The target is the solute-binding protein family 3/N-terminal domain-containing protein from Brucella, possibly a single domain of it.

Target sequence: MIAQMTATPERAKTFLMTNPYGAYEMRFIAAKDMKVETLQDLAGKRISVPKGSTQDVAVSGYGIEGLEVVRFDDDALAMQALISGQVDATAAVATVAEDIIKKRNLTNLEIKKDVPIFTLYWSMATRKGSTELHQWLNNFIYYQEVTGRLNELHEKWIGGPIPGGKLPTF

Starting minibinder sequence: SRRRRAREIAEGEPGEVLDVIELPVFDDLYTVFLVPVEHNGLVRWVIVVWDNDDDDPDKPVYVSAPPLN

Here is the predicted structure of the unmutated complex.
């Protein structure tokens, strides 16, 4: 009984994966006066990430000259490194970063909107033998999406609308 | 009750239960609860599903778990 995981080809080898039912965006957070309009603007910059995270993999794979990935034990430490000035930017879930900036009144920081990292989608995972439940859950997710309820739940509980306005199917 | 059981299951996750929401379904085969849980600013959804042919509240047929890490 495993749920709320990103669907990947590797995970599909082990589980029956539903279509996604939620999503959040990974974005760079940096000082308002730091230009981040293209990936190349990160050249020579120090970027904090949680060690082994999906943003660690993504940022480490850019191949940008002088970009230094600084790894921390968790999301909070990576964010604190930005706040304290140890790094130039961090890669974090946008809604979580917005909440931290607001609650701590960090008026010098912002989410950088011009350079996407990725959108992380959540799916349910059922055992390989649970085909009837898997199919039912997929139909259930579909109806929650088309009735607008998933977006309402996203806005209320996650902190914003579904990124891109709809969820992919597979 | 299934609502109380869904809350108890979600209370086993790190964080704090924000609500217990029964989601509408289009048939009478299953009952679905969505339980938002907040931990360190990130909200996760615990999902608990009962088969309506089995009235035992201690035997949901599906429970979400935290992401594998």
């Amino acid at each position: 009984m495993i749920a709320q995981m990103t669907a990947t080809p590797e995970r599909a080898k082990t589980f029956l994966m539903t279509n996604p039912y939620g999503a959040y965006e990974m974005r760079f957070i940096a000082a308002k006066d730091m230009k981040v309009e293209t990936l190349q603007d990160l050249a020579g910059k120090r970027i904090s990430v949680p060690k082994g995270s999906t943003q660690d993999v993504a940022v480490s794979g850019y191949g940008i000259e002088g970009l230094e990935v600084v790894r921390f034990d968790d999301d909070a430490l990576a964010m604190q490194a930005l706040i304290s000035g140890q790094v130039d930017a961090t890669a974090a879930v946008a809604t979580v970063a917005e909440d931290i900036i607001k609650k701590r009144n960090l008026t010098n920081l912002e989410i950088k909107k011009d350079v996407p990292i990725f959108t992380l989608y959540w799916s349910m995972a059922t055992r390989k033998g649970s085909t009837e439940l898997h199919q039912w859950l997929n139909n259930f997710i579909y109806y929650q999406e088309v009735t607008g309820r998933l977006n309402e739940l996203h806005e209320k509980w996650i902190g914003g609308p579904i990124p891109g306005g709809k969820l992919p199917t597979f | 009750s299934r609502r109380r059981r869904a809350r108890e299951i979600a209370e086993g996750e790190p964080g704090e239960v924000l609500d217990v929401i029964e989601l509408p379904v289009f048939d009478d085969l299953y009952t679905v609860f969505l339980v938002p849980v907040e931990h360190n600013g990130l909200v996760r959804w615990v999902i608990v599903v009962w088969d309506n042919d089995d009235d035992d509240p201690d035997k949901p047929v599906y429970v979400s778990a935290p992401p594998l890490n």

All structures here are computer models, and every effect on binding is predicted from their interfaces rather than measured.

Round 1 makes the mutation F26P in a binder loop, and predicted affinity is essentially unchanged. F26 lies against target N139, F140 and Y143. Proline gives up N139 but still reaches both aromatic residues, while binder W45 picks up target L150. A large ring therefore seems dispensable at this position. The starting design remains the best so far.

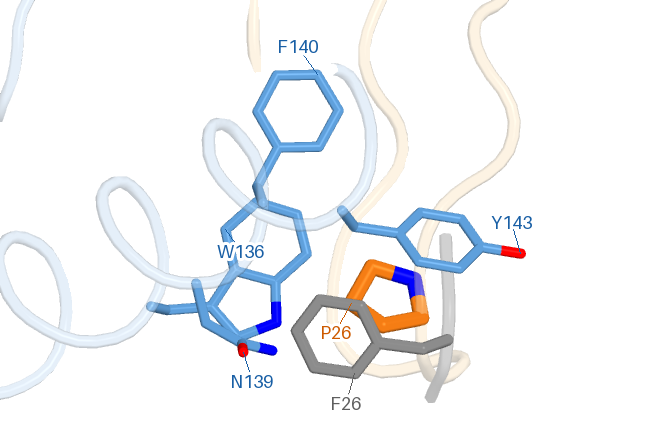
F26P beside target W136, N139, F140 and Y143, with the old side chain in gray, the new one in orange and target residues in blue. Throughout, dashed lines are the polar contacts of just the one model drawn; the description keeps to bonds found in a majority of the models.

Round 2 tests V32M in the binder's first strand. Computed binding goes down sharply, and the variant cannot be placed on the target with confidence. V32 sits against target W136 and F140. Methionine is also hydrophobic, but it is longer and lacks the β-branching that suits a strand, so it may fit this space poorly. Valine stays.

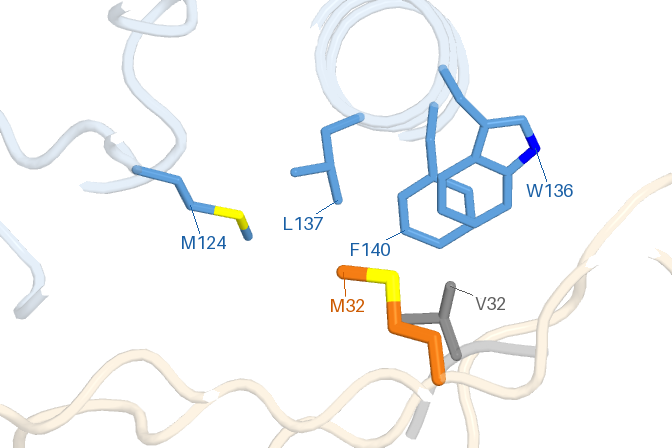
V32M with target M124, W136, L137 and F140.

In round 3, W45F in the second strand is combined with S64A in the third, and predicted affinity increases. Binder W45 occupies a largely hydrophobic site formed by target Y21, W122, L153, H154 and I158. The smaller phenylalanine keeps all of these neighbors, adds W157 and forms a backbone hydrogen bond to Y21. Binder S64 has no persistent partner, whereas alanine rests against target Q4.

Other binder residues gain contacts too: L23 with target Q144, F26 with W136 and Y62 with L137. This suggests a snugger fit across the interface, although the improvement cannot be assigned to either mutation alone. Both are carried forward in the new best design so far.

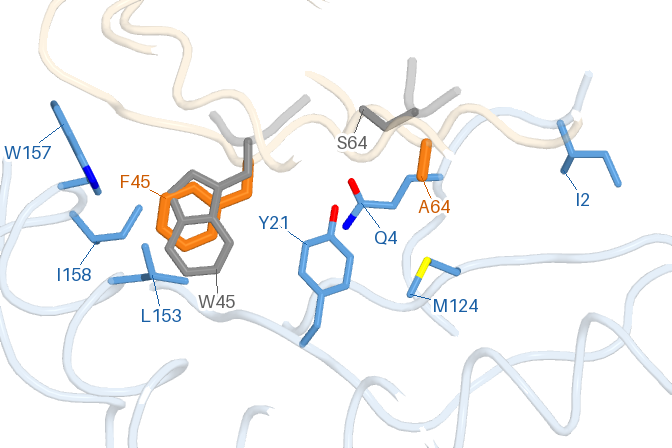
W45F and S64A with target I2, Q4, Y21, M124, L153, W157 and I158.

Round 4 pairs F26V with Y30L, and the variant scores below the best design so far. Binder F26 now spans target W136, N139, F140 and Y143, of which valine retains only Y143. In the first strand, binder Y30 covers target L133 and W136, but leucine reaches only W136. Binder L23 also loses target Q144, while L42 gains Y24. Reduced coverage of the target's hydrophobic surface is a plausible cause. The earlier tolerance of proline at 26 cautions against blaming the loss of that ring alone. Neither mutation is kept.

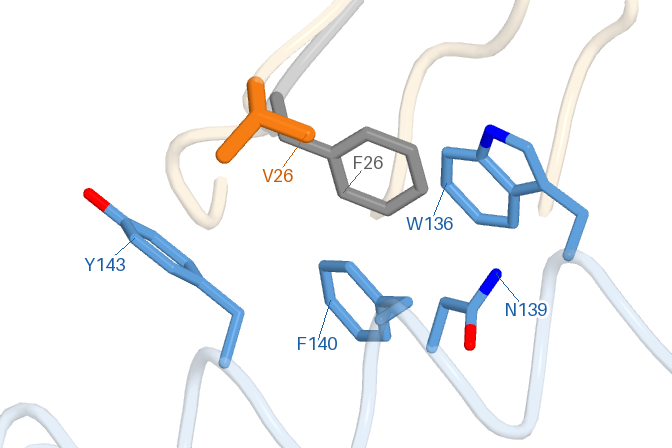
F26V with target W136, N139, F140 and Y143.

Round 5 introduces A65V in the binder's C-terminal loop, with no appreciable change in computed binding. Alanine only grazes target A3 and Q4, and valine only grazes Q4, so the extra methyl groups appear to find little to bury against. Binder L42 loses its contact with target V96 at no evident net cost. Alanine is retained.

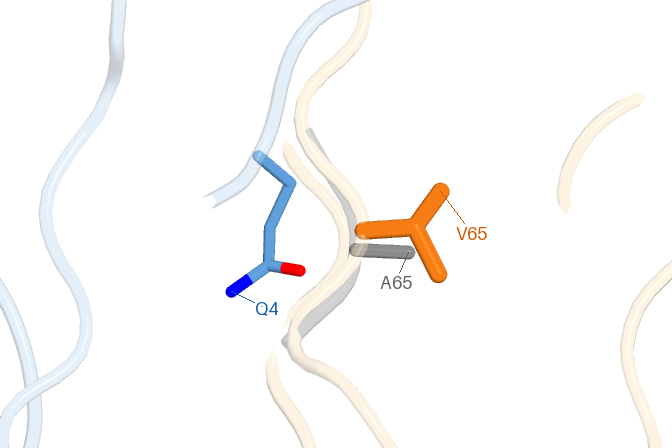
A65V next to target Q4.

With P67R in round 6, predicted affinity decreases. The mutated residue is itself peripheral: proline brushes target Q4, and arginine brushes A3 and Q4. The losses occur nearby in the binder's tail, where P66 leaves target W122 and N69 loses its hydrogen bonds to T54 and Q55. Binder L42 gains target Y24, which apparently does not compensate. Because proline restricts the backbone, P67 may hold the tail where its neighbors can reach the target. The mutation is dropped.

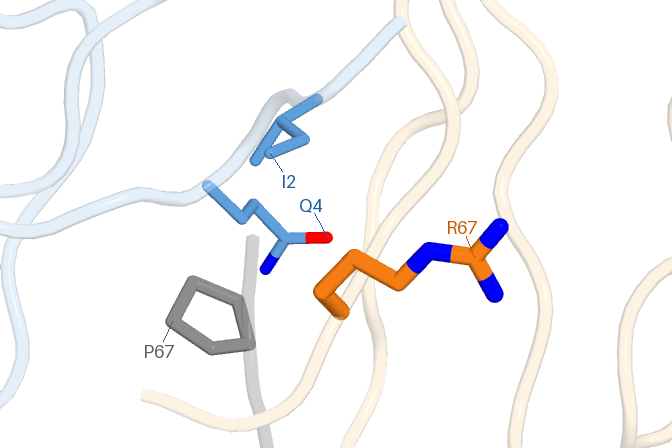
P67R near target I2 and Q4.

Round 7 places V61P in the loop just before the binder's third strand, and the variant scores above the best design so far. Neither valine nor proline makes a lasting contact with the target. The adjacent binder residue, Y62, does change partners, gaining target M1 and giving up M124 and A125, including a hydrogen bond to the A125 backbone. These contacts do not by themselves explain the improvement. Proline may stiffen the entry to the strand and favor a different seating of it. V61P joins W45F and S64A in the best design so far.

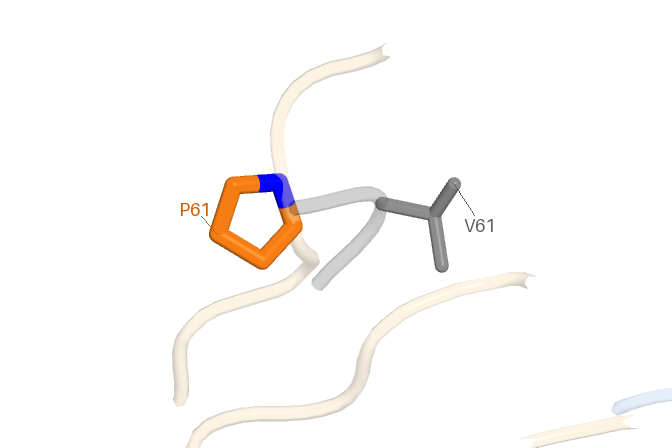
V61P, with the old binder laid onto the new pose and no target residue close enough to be drawn.

Round 8 tries A65V again, now alongside P61, and predicted affinity holds level. Alanine and valine each make only marginal contact with target Q4. In both backgrounds, then, a little extra bulk at this edge of the interface appears to add nothing, and A65 stays.

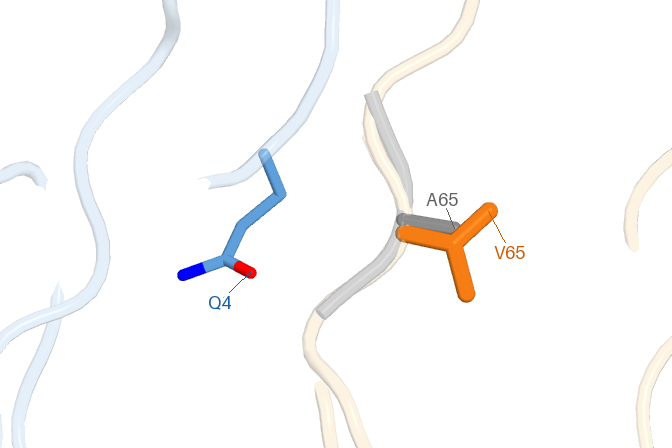
A65V beside target Q4 in the P61 background.

In round 9 the mutation is L23E, in a binder loop, and computed binding goes down. Leucine nestles against target F140, Q144 and R149. Glutamate still touches F140, and it forms a hydrogen bond to Q144 and a salt bridge with R149. However, binder P24 loses its backbone hydrogen bond to Q144, and binder L42 and V43 lose target V93 and I158, respectively. New contacts appear farther away, from binder F45 and I47 to target Q4 and from A64 to I2.

A polar group must shed water to lie against an aromatic ring, and the new polar bonds may not repay that cost or replace leucine's nonpolar packing. Leucine is kept.

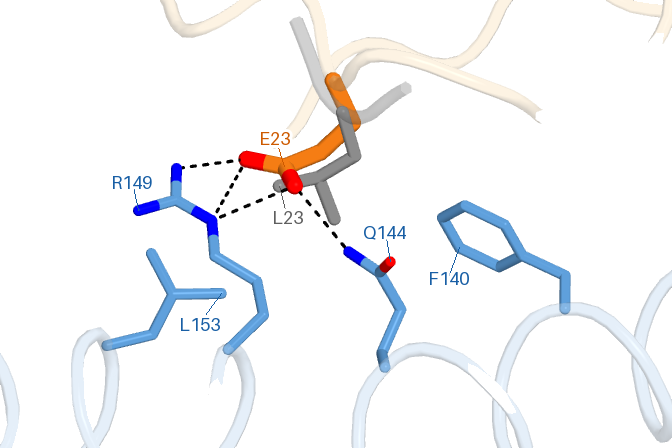
L23E among target F140, Q144, R149 and L153.

Round 10 makes N40R in the loop between the binder's first and second strands. The variant scores about the same as the best design so far. Asparagine only skims target V96, whereas arginine reaches target D74 and forms a salt bridge with it. Such a pair at the rim probably competes with water and restrains a flexible side chain, which could leave little net benefit. It is not carried forward.

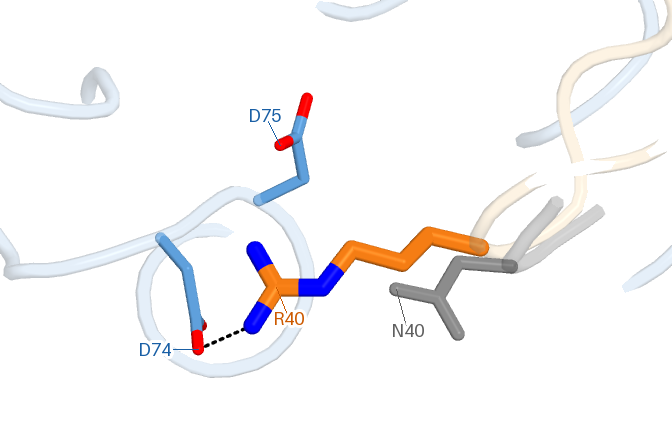
N40R with target D74 and D75.

For W50Y, tested in round 11, computed binding is effectively unaltered. Neither aromatic residue at this position in the binder's second strand contacts the target consistently, which fits the neutral result. Tryptophan remains.

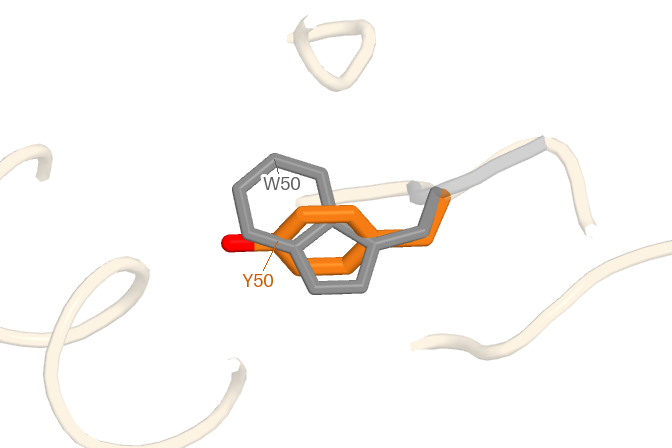
W50Y, with no target residue close enough to be drawn.

Round 12 combines L23E with L34F, and predicted affinity decreases. Binder L34, in the first strand, makes only slight contact with target L153, while phenylalanine settles against both L153 and F140. Glutamate at 23 again lies by target F140 and pairs with Q144 and R149, and binder P24 again loses its backbone hydrogen bond to Q144. Binder A64 gains target I2, but F45 loses both its packing and its hydrogen bond with target Y21. Since L23E lowers predicted affinity by itself, the added ring evidently fails to rescue it, and the effect of L34F alone is unknown. Both are discarded.

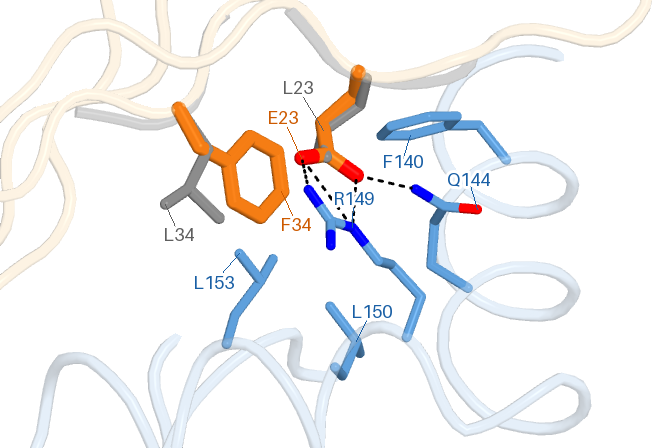
L23E and L34F with target F140, Q144, R149, L150 and L153.

Round 13 tests V32N, which scores far below the best design so far. No reliable bound arrangement emerges, so there are no new contacts to inspect. Asparagine is close to valine in size but would put a polar amide against target W136 and F140, and it is less suited to a strand. Together with V32M, this suggests that the position needs both a compact shape and a nonpolar surface. V32 is retained.

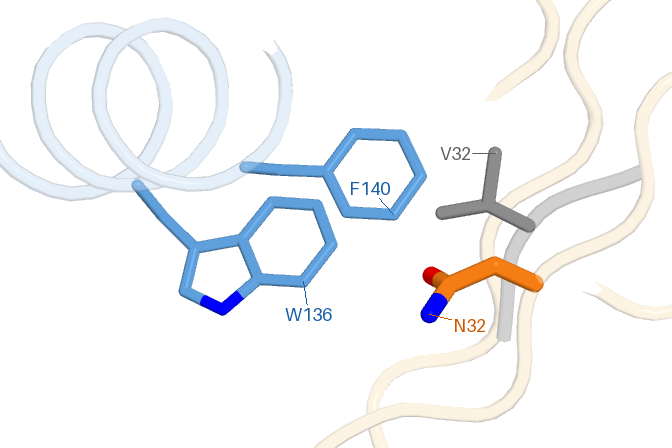
V32N facing target W136 and F140.

In round 14, R44M and F45R are made together in the second strand. Predicted affinity decreases steeply, and the model of the complex is no longer dependable. In the best design so far, binder R44 lies on target W122, and F45 fills the site lined by Y21, W122, L153, H154, W157 and I158. Burying a charged arginine among those residues is likely to be costly, although a contribution from R44M cannot be excluded. Neither mutation is adopted.

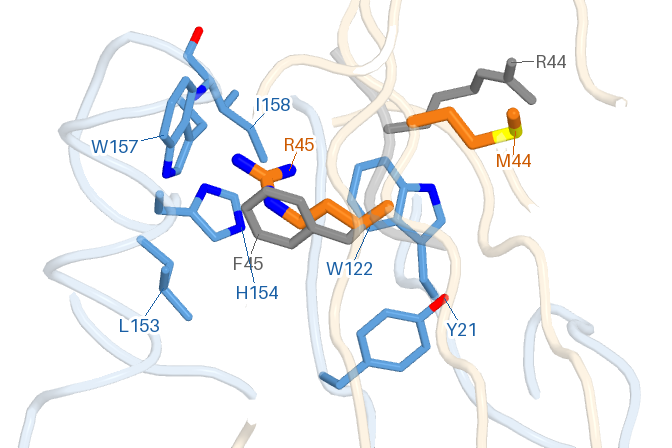
F45R and R44M, with the variant laid onto the earlier design's pose, beside target Y21, W122, L153, H154, W157 and I158.

Round 15 makes F45T alone, and computed binding goes down by a wide margin, again without a trustworthy placement on the target. Threonine suits a strand, but it is small and partly polar, and would leave much of the space between target Y21, W122 and the helix bearing L153 and W157 unfilled. Both tryptophan and phenylalanine support a modelled interface here, so the site appears to need a large hydrophobic side chain. F45 stays.

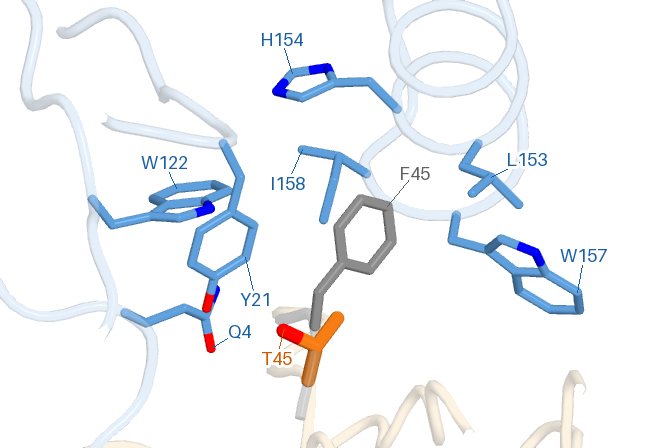
F45T with target Q4, Y21, W122, L153, H154, W157 and I158.

Round 16 introduces L23Q, and the variant scores below the best design so far. Glutamine keeps target F140 and forms a hydrogen bond to R149, but lacks leucine's packing against Q144 and R149. As in round 9, binder L42 and V43 lose target V93 and I158, while F45 and I47 gain Q4 and A64 gains I2. Binder F45 also loses its hydrogen bond to target Y21. Because a neutral amide also lowers predicted affinity, the penalty at 23 probably reflects the loss of a nonpolar side chain rather than charge alone. The mutation is not kept.

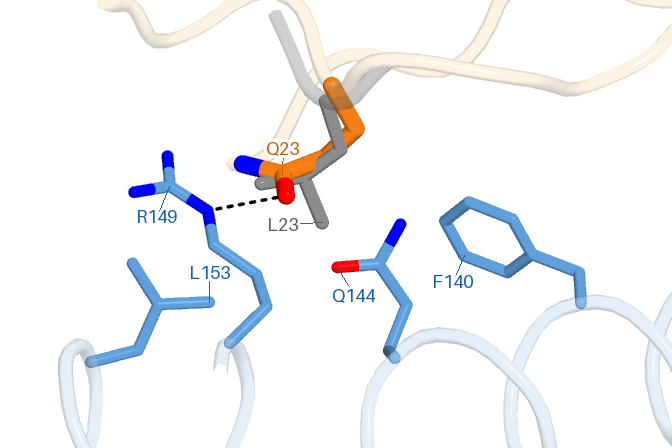
L23Q with target F140, Q144, R149 and L153.

Round 17 pairs L23E with V46I, and predicted affinity decreases. Binder position 46, in the second strand, has no stable target contact as either valine or isoleucine. Glutamate at 23 once more touches target F140, bonds to Q144 and forms a salt bridge with R149, while binder P24 loses its backbone hydrogen bond to Q144. The result matches that of L23E alone, with no sign that V46I offsets it. Neither is carried forward.

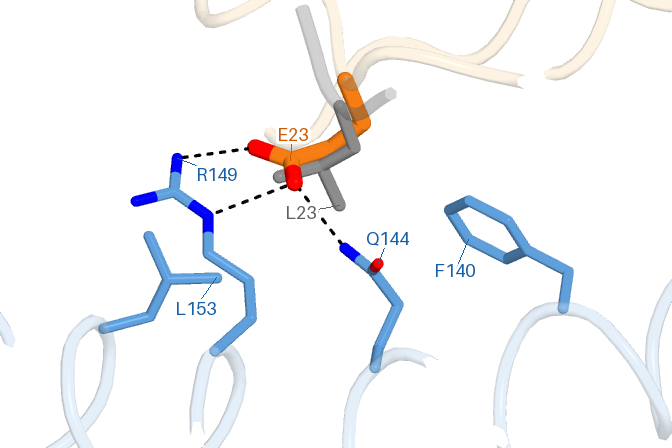
L23E with target F140, Q144, R149 and L153.

The best design overall is the one from round 7, carrying W45F, V61P and S64A. It scores far above the starting design, and its interface is modelled with confidence.

Final sequence: SRRRRAREIAEGEPGEVLDVIELPVFDDLYTVFLVPVEHNGLVRFVIVVWDNDDDDPDKPPYVAAPPLN

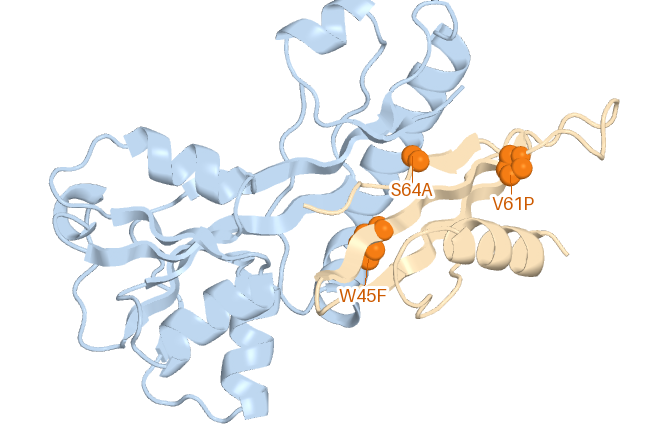
The whole final complex, with the target in pale blue, the binder in pale orange and the side chains that differ from the start as orange spheres.

The predictions favor a binder that covers this target's aromatic and aliphatic surface with closely fitting nonpolar side chains. Binder position 45 needs a large hydrophobic ring for the site around target Y21, W122, L153 and W157, and phenylalanine, introduced together with A64, does best. Position 32 favors compact valine against target W136 and F140, and position 23 favors leucine against F140, Q144 and R149. Binder Y30 extends the coverage to target L133, while L18, D19, I21, P36 and V43 surround target W157, though these last positions were not varied. Proline is favored at binder positions 61 and 67, probably for its effect on the backbone.

The changes to avoid are small or charged residues at binder position 45, longer or polar ones at 32, polar ones at 23 even when they form new bonds, and shrinking 26 and 30 together. A peripheral salt bridge from position 40 and conservative changes at 50 or 65 bring no predicted gain.